The target was a DUF4871 domain-containing protein from Bacillales, possibly a single domain of the full protein. The site was formed mostly by strands and loops, and it mixed hydrophobic and charged side chains with exposed backbone.

Target sequence: MRNFIGFMLLVLILAGCSNEATTISKGWSVTPTIDLKINNEKGEELSDKWIGETGRLAISNNPFIEGKAQKYMWLLWGNQNDLVGKSFKVIATSEKGEEKTVLSDRTLGGSNWGAQASLPSMITLPTLGLWKLDAFVENKLHGTIIVKVGL

Starting sequence of the 73-residue minibinder: DEEEVEFFSDYEDLRKKMRRLARELKKEKDPKKSKKIAQRLINLFYQWWWIDEEIFDDKEAMDEFQKLQAALQ

In silico complex, binder last:
Amino acid sequence: MRNFIGFMLLVLILAGCSNEATTISKGWSVTPTIDLKINNEKGEELSDKWIGETGRLAISNNPFIEGKAQKYMWLLWGNQNDLVGKSFKVIATSEKGEEKTVLSDRTLGGSNWGAQASLPSMITLPTLGLWKLDAFVENKLHGTIIVKVGL
Amino acid sequence: DEEEVEFFSDYEDLRKKMRRLARELKKEKDPKKSKKIAQRLINLFYQWWWIDEEIFDDKEAMDEFQKLQAALQ
Repeated sequence: MRNFIGFMLLVLILAGCSNEATTISKGWSVTPTIDLKINNEKGEELSDKWIGETGRLAISNNPFIEGKAQKYMWLLWGNQNDLVGKSFKVIATSEKGEEKTVLSDRTLGGSNWGAQASLPSMITLPTLGLWKLDAFVENKLHGTIIVKVGL
Repeated sequence: DEEEVEFFSDYEDLRKKMRRLARELKKEKDPKKSKKIAQRLINLFYQWWWIDEEIFDDKEAMDEFQKLQAALQ
């Protein structure tokens, strides 16, 4: 019964479990929006909100609707020679563990909205809840965005 | 390193730029320069796609896009 001091560790684990009672790790928090600006060919300044992190990865701020294909622009920051013309892939993983490759073998385009590379896409996510979008350039993880799929 | 920013809001301005780059690509003999022009054209095709999803129904546009992708490989 002296190993029931290990059960005091269970109490500490329960206190930690209380912190985990929301069942949300930091990796499953919805990615916040950022503000980006760009000048068009006429010198006009445009502003818009994007989901992601400047200097890494962003997507256009369009709602994800269960089972509905919608368009999303990807923005990638980094060394242009490592990005433009390279192969791009996105693997989506739901919080429930569902996995779907939503983009594969796509060729990255050039600069857009201050990022060095970009790509338009059509994406469908099949079920409600949180989805992690892992973006790969030449099979190397570039960044991750977490979105909520709603109705 | 300063990058040429090619972002277009006007469809006609975008298409004029694309036609000019396509003529430059036809004349370019240096493979490295040709690849760069092809990359710029792909980026403009992507901006066109973003403006007008019906580009996928335009056989000539999709044939040209496929050729540009092949030139990058």

All structures and binding effects described here were computed, and none was measured.

The binder began with two main contact regions. Its N-terminal loop ran along target Asn40 and Glu41, while its second helix laid aromatic side chains around target Pro120 and Met73. Each mutant was made from, and compared with, the best binder so far, called the parent sequence.

Phe8 to Leu with Glu53 to Lys was predicted to be strongly deleterious. In the parent sequence, Phe8 in the binder's loop rested against target Glu41, and Glu53 in its third helix lay against target Lys71. The mutant could not be placed reliably on the target. Repulsion between the two lysines was a plausible cause, but it could not be separated from the loss of the aromatic ring.

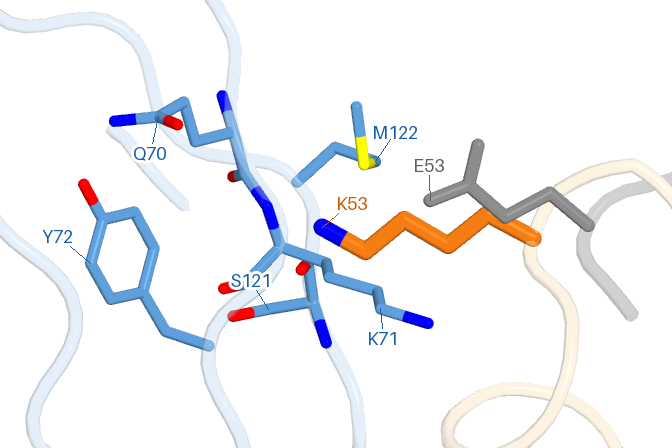
Glu53 to Lys, overlaid on the parent pose near target Lys71 and Tyr72, with the old side chain gray, the new one orange and target residues blue. Dashes in these pictures mark polar contacts in a single prediction; a bond that most other predictions lack is treated as absent in the text.

Glu6 to Ala gave a poorer predicted binder. Neither residue at this loop position held a steady contact, but binder Ser9 lost its packing against target Asn40, and binder Asn43 lost a hydrogen bond to target Ser118. The effect may have been indirect, through the conformation of the loop.

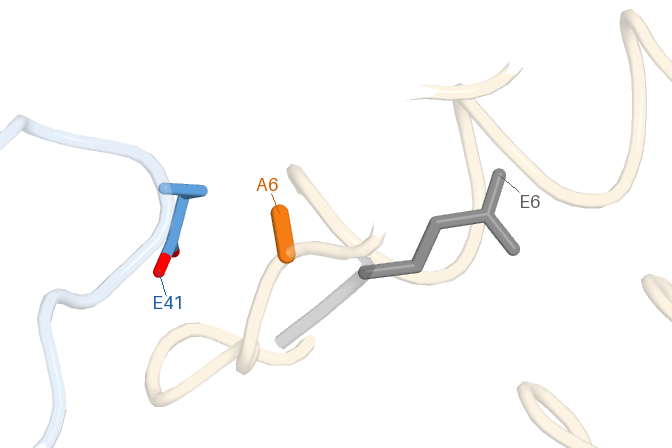
Glu6 to Ala, shown with target Glu41.

Changing Tyr46 to Ser and Trp49 to Ile produced a far poorer predicted binder. Both rings had projected from the second helix onto target Pro120. The tyrosine had also touched target Thr107, Gly109 and Leu119 and hydrogen-bonded to the Thr107 backbone. No dependable pose remained, probably because the smaller side chains could not cover this surface, though the share of each was unknown.

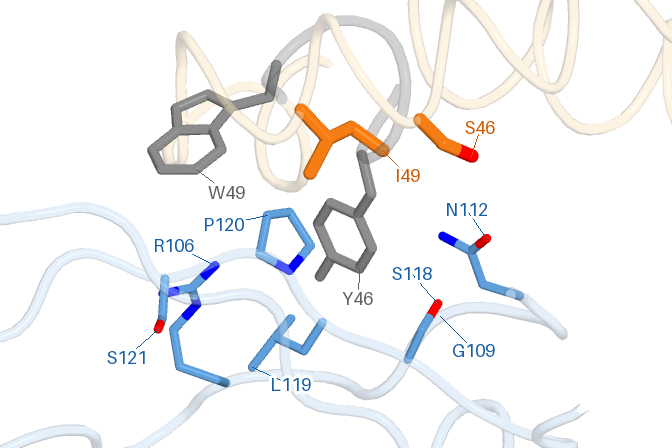
Tyr46 to Ser and Trp49 to Ile, with target Arg106, Gly109, Leu119 and Pro120.

Asp13 to Glu, in the first helix, was predicted to be neutral, and the parent sequence was kept. The longer side chain still leaned on target Glu41, but the two negative charges were no longer close. Any relief may have been offset by the loss of packing between binder Ser9 and target Asn40.

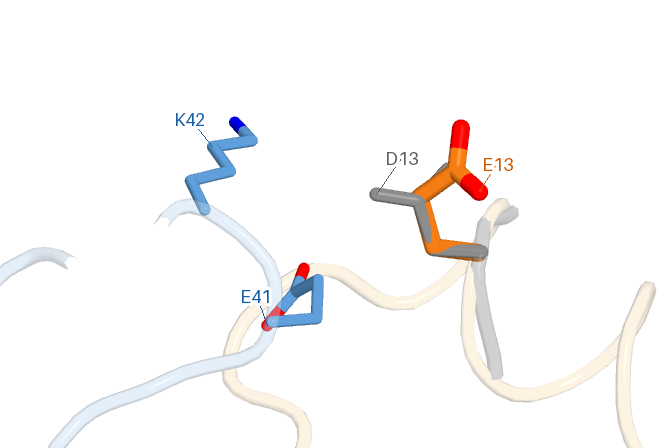
Asp13 to Glu beside target Glu41 and Lys42.

The mutant combining Glu3 to Gly and Phe8 to Leu was a much poorer predicted binder. Position 3 lost its hydrogen bond to target Gln80, position 8 left target Glu41, and the pose shifted. Binder Phe7 also lost its packing against target Ile38 and Leu46 and its backbone pairing with target Glu41. A flexible glycine, a missing ring or both could have unsettled the loop.

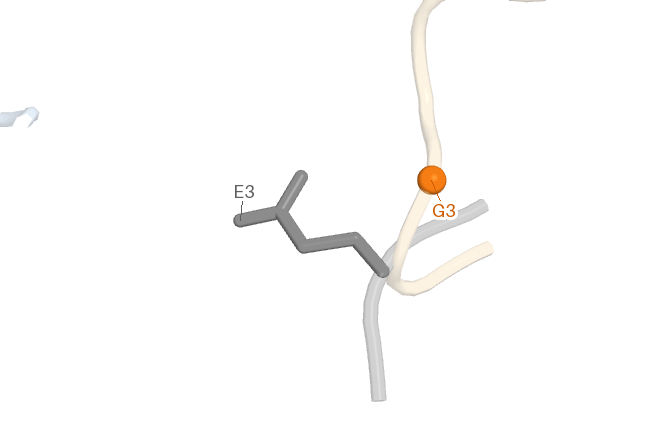
Glu3 to Gly, with the parent binder overlaid on the new pose and no target residue near enough to draw.

Phe56 to Ile was predicted to be beneficial, and this mutant became the parent sequence. In the third helix, the phenylalanine had made no steady contact, and the isoleucine only grazed target Met122. Farther away, binder Glu2 and Glu3 gained contacts with target Gln80, as did binder Val5 with target Gly110. Binder Phe7 left target Leu46, and binder Asn43 lost some contact with target Gly110 and Ser111. The smaller, branched side chain may have altered how the helices sat together, and so how the binder met the target.

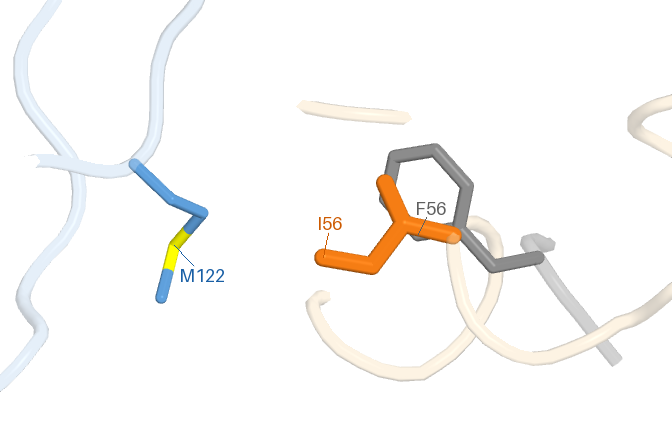
Phe56 to Ile near target Met122.

Together, Glu3 to His and Phe8 to Ser were predicted to be deleterious. The histidine kept a backbone hydrogen bond to target Gln80, added packing against target Gln80 and Val84, and paired with the backbone of target Ser111. The serine, however, scarcely reached target Glu41, where the ring had rested, and binder Glu2, Val5 and Phe7 each lost contacts. New interactions, including some from the second helix, apparently did not make up for the disturbed loop.

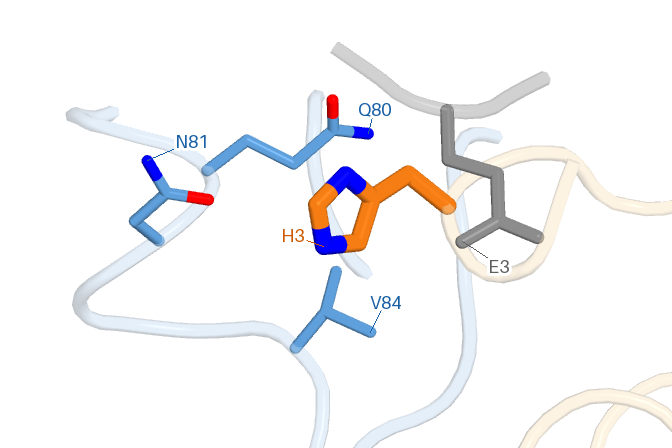
Glu3 to His near target Gln80, Asn81 and Val84, with the parent binder overlaid on the new pose.

Val5 to Trp with Asp13 to Glu made a poorer predicted binder. The tryptophan stayed against target Gly110 and Ser111 and reached target Val84, but lacked the valine's backbone hydrogen bond to Ser111. Position 13 shed its close charge clash with target Glu41, along with a salt bridge that this parent made to target Lys42. Either polar loss might have outweighed the added packing.

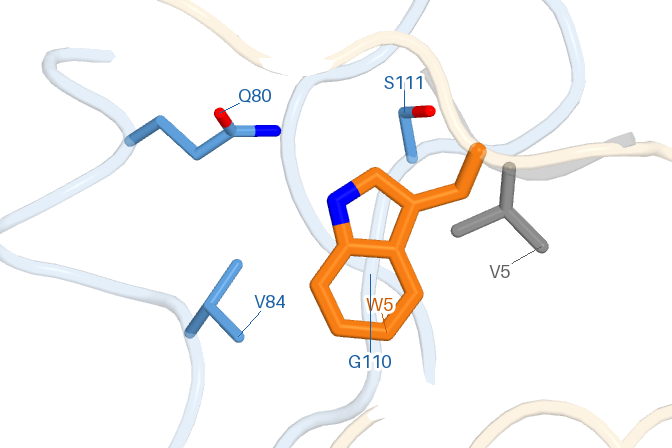
Val5 to Trp among target Gln80, Val84, Gly110 and Ser111.

Gln66 to Lys and Ala71 to Ile yielded a better predicted binder, and both joined Ile56 in the parent sequence. These fourth-helix positions had no steady contact with the target before or after. The contacts therefore did not explain the gain, and neither mutation could be credited alone.

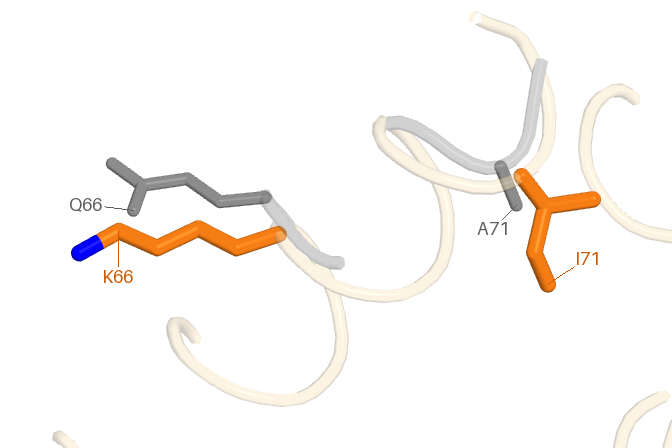
Gln66 to Lys and Ala71 to Ile, with no target residue close enough to show.

For Phe8 to Tyr the prediction was neutral, so the mutation was not carried forward. The new ring lay against target Glu41 as the old one had, suggesting that either aromatic suited the position. Binder Val5 and Asn43 gained contacts, while the parent's N-terminal contacts, from binder Glu2 to target Gln116 and from the binder Glu3 backbone to target Gln80, disappeared.

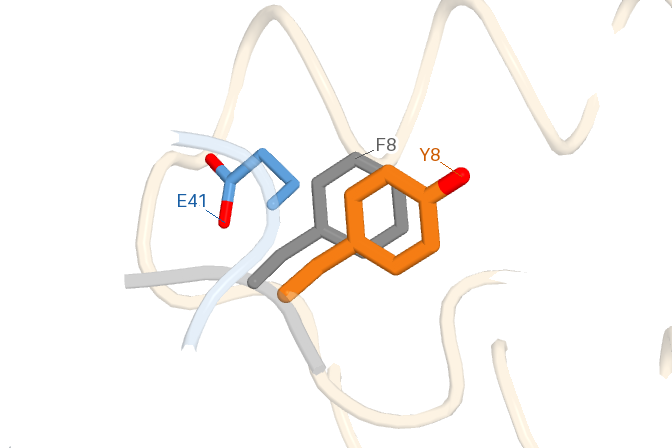
Phe8 to Tyr beside target Glu41.

Phe7 to Tyr left predicted binding about the same and was not retained. The tyrosine preserved the packing against target Ile38, Asn40 and Trp113 and the backbone pairing with target Glu41, and it also touched target Leu46. This largely hydrophobic patch seemed to accept a hydroxyl without rewarding it.

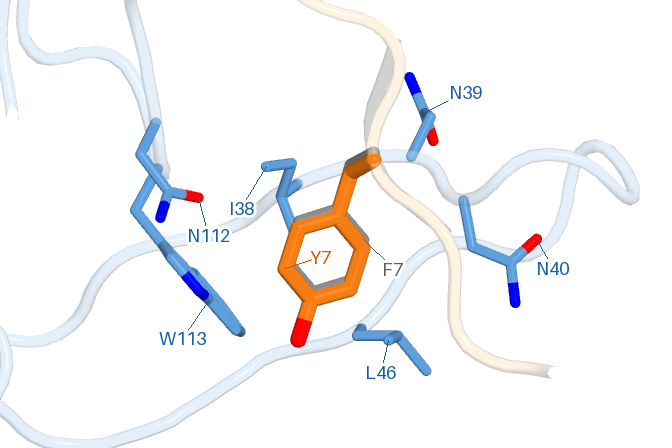
Phe7 to Tyr among target Ile38, Asn40, Leu46 and Trp113.

Glu4 to Leu plus Glu6 to Phe was predicted to be highly deleterious. In the parent sequence, binder Glu4 brushed target Ser111 and binder Glu6 lay against target Glu41. Neither replacement found a steady partner, and the N-terminal contacts with target Gln80 and Gln116 were lost, although the second helix gained others. Hydrophobic side chains were probably ill suited to a loop where they found nothing to bury against.

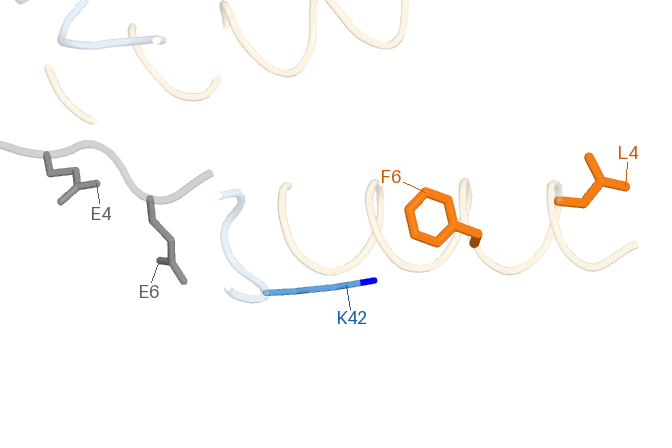
Glu4 to Leu and Glu6 to Phe with target Lys42, the parent binder overlaid on the new pose.

Pairing Glu6 to Phe with Met62 to Gln gave a poorer predicted binder. The ring touched target Asn40 as well as Glu41, while position 62, in the fourth helix, stayed out of contact. New hydrogen bonds joined binder Phe7 to target Asn39 and binder Gln69 to target Thr107, but the N-terminal contacts were lost. Since the neutral Phe8 to Tyr mutant had lost those too, the contacts did not fully explain the result.

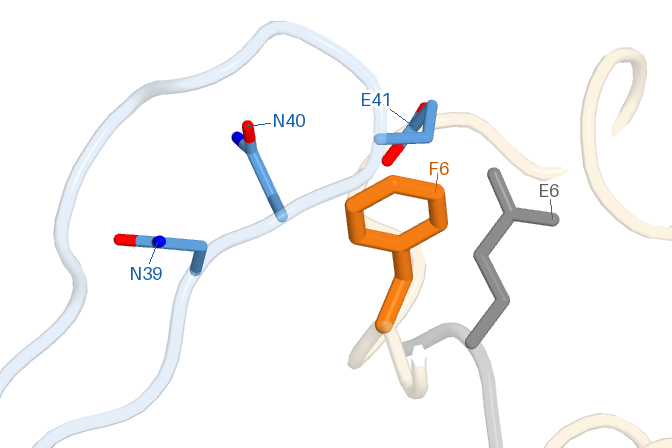
Glu6 to Phe beside target Asn39, Asn40 and Glu41.

Trp49 to Ser was predicted to be deleterious. The indole had lain against target Arg106 and Pro120, whereas the serine hardly reached the proline, and the N-terminal contacts again disappeared. Broad aromatic faces stack well on proline and arginine, and this single mutation suggested that such packing mattered here.

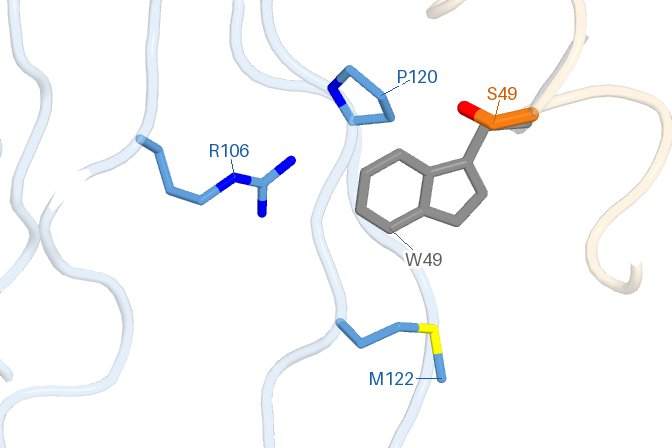
Trp49 to Ser near target Arg106, Pro120 and Met122.

With Asp1 to Met and Glu6 to Phe, the mutant was a poorer predicted binder. Position 1 had no steady contact in either form. The phenylalanine again added target Asn40 to the contact with Glu41, with the same gains and losses elsewhere as when it accompanied Met62 to Gln. The repetition pointed to the shared mutation, although it was never tested alone.

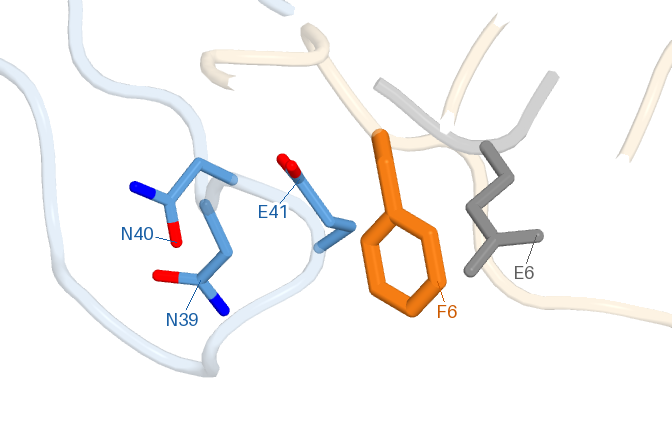
Glu6 to Phe, shown with target Asn39, Asn40 and Glu41.

Asp10 to Glu combined with Trp49 to Phe was predicted to be severely deleterious. Asp10, in the binder's loop, had made a backbone hydrogen bond to target Glu41 despite their like charges, and binder Trp49 had covered target Arg106 and Pro120. No reliable bound arrangement emerged. Though both changes were conservative, they may have weakened the two contact regions at once.

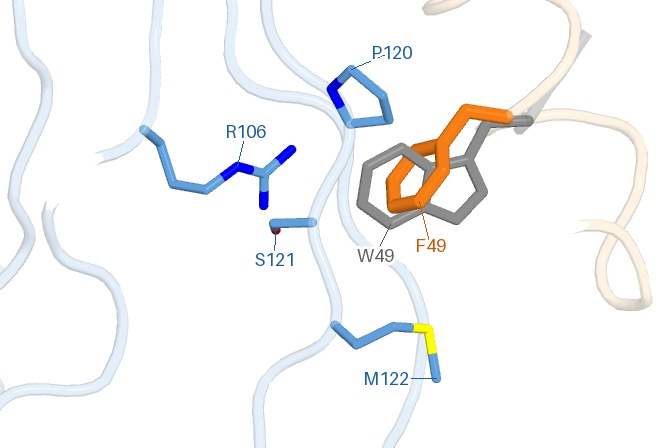
Trp49 to Phe, overlaid on the parent pose near target Arg106, Pro120, Ser121 and Met122.

The best design overall carried Phe56 to Ile, Gln66 to Lys and Ala71 to Ile. It was a better predicted binder than the start, with a confidently modelled interface.

Final sequence: DEEEVEFFSDYEDLRKKMRRLARELKKEKDPKKSKKIAQRLINLFYQWWWIDEEIIDDKEAMDEFKKLQAILQ

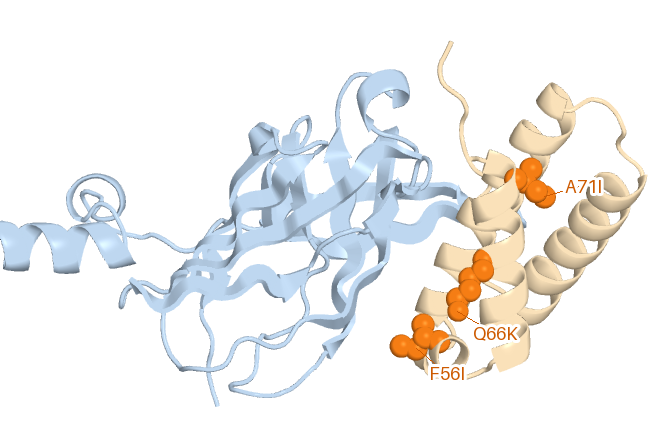
The final complex, with the target pale blue, the binder pale orange and the side chains that differ from the start as orange spheres.

The predictions favored a binder that kept both contact regions intact, with gains coming from positions at or beyond the edge of the interface. On the second helix they favored large aromatics: Tyr46 against target Gly109, Leu119 and Pro120, and Trp49 against target Arg106 and Pro120. Binder Trp50, never mutated, covered target Ser60 and Lys71 through Met73, and acidic binder Glu53 formed a salt bridge with target Lys71.

In the binder's loop, they favored Phe or Tyr at position 7, against target Ile38 and Trp113, and at position 8, against target Glu41, with backbone hydrogen bonds from binder Val5, Phe7, Ser9 and Asp10 holding the chain along the site. They disfavored shrinking binder Trp49 and replacing binder Glu6 with a nonpolar residue. On the weaker evidence of paired mutations, they also disfavored removing the ring at binder position 8 or 46, adding bulk at position 5 and placing a positive charge at position 53.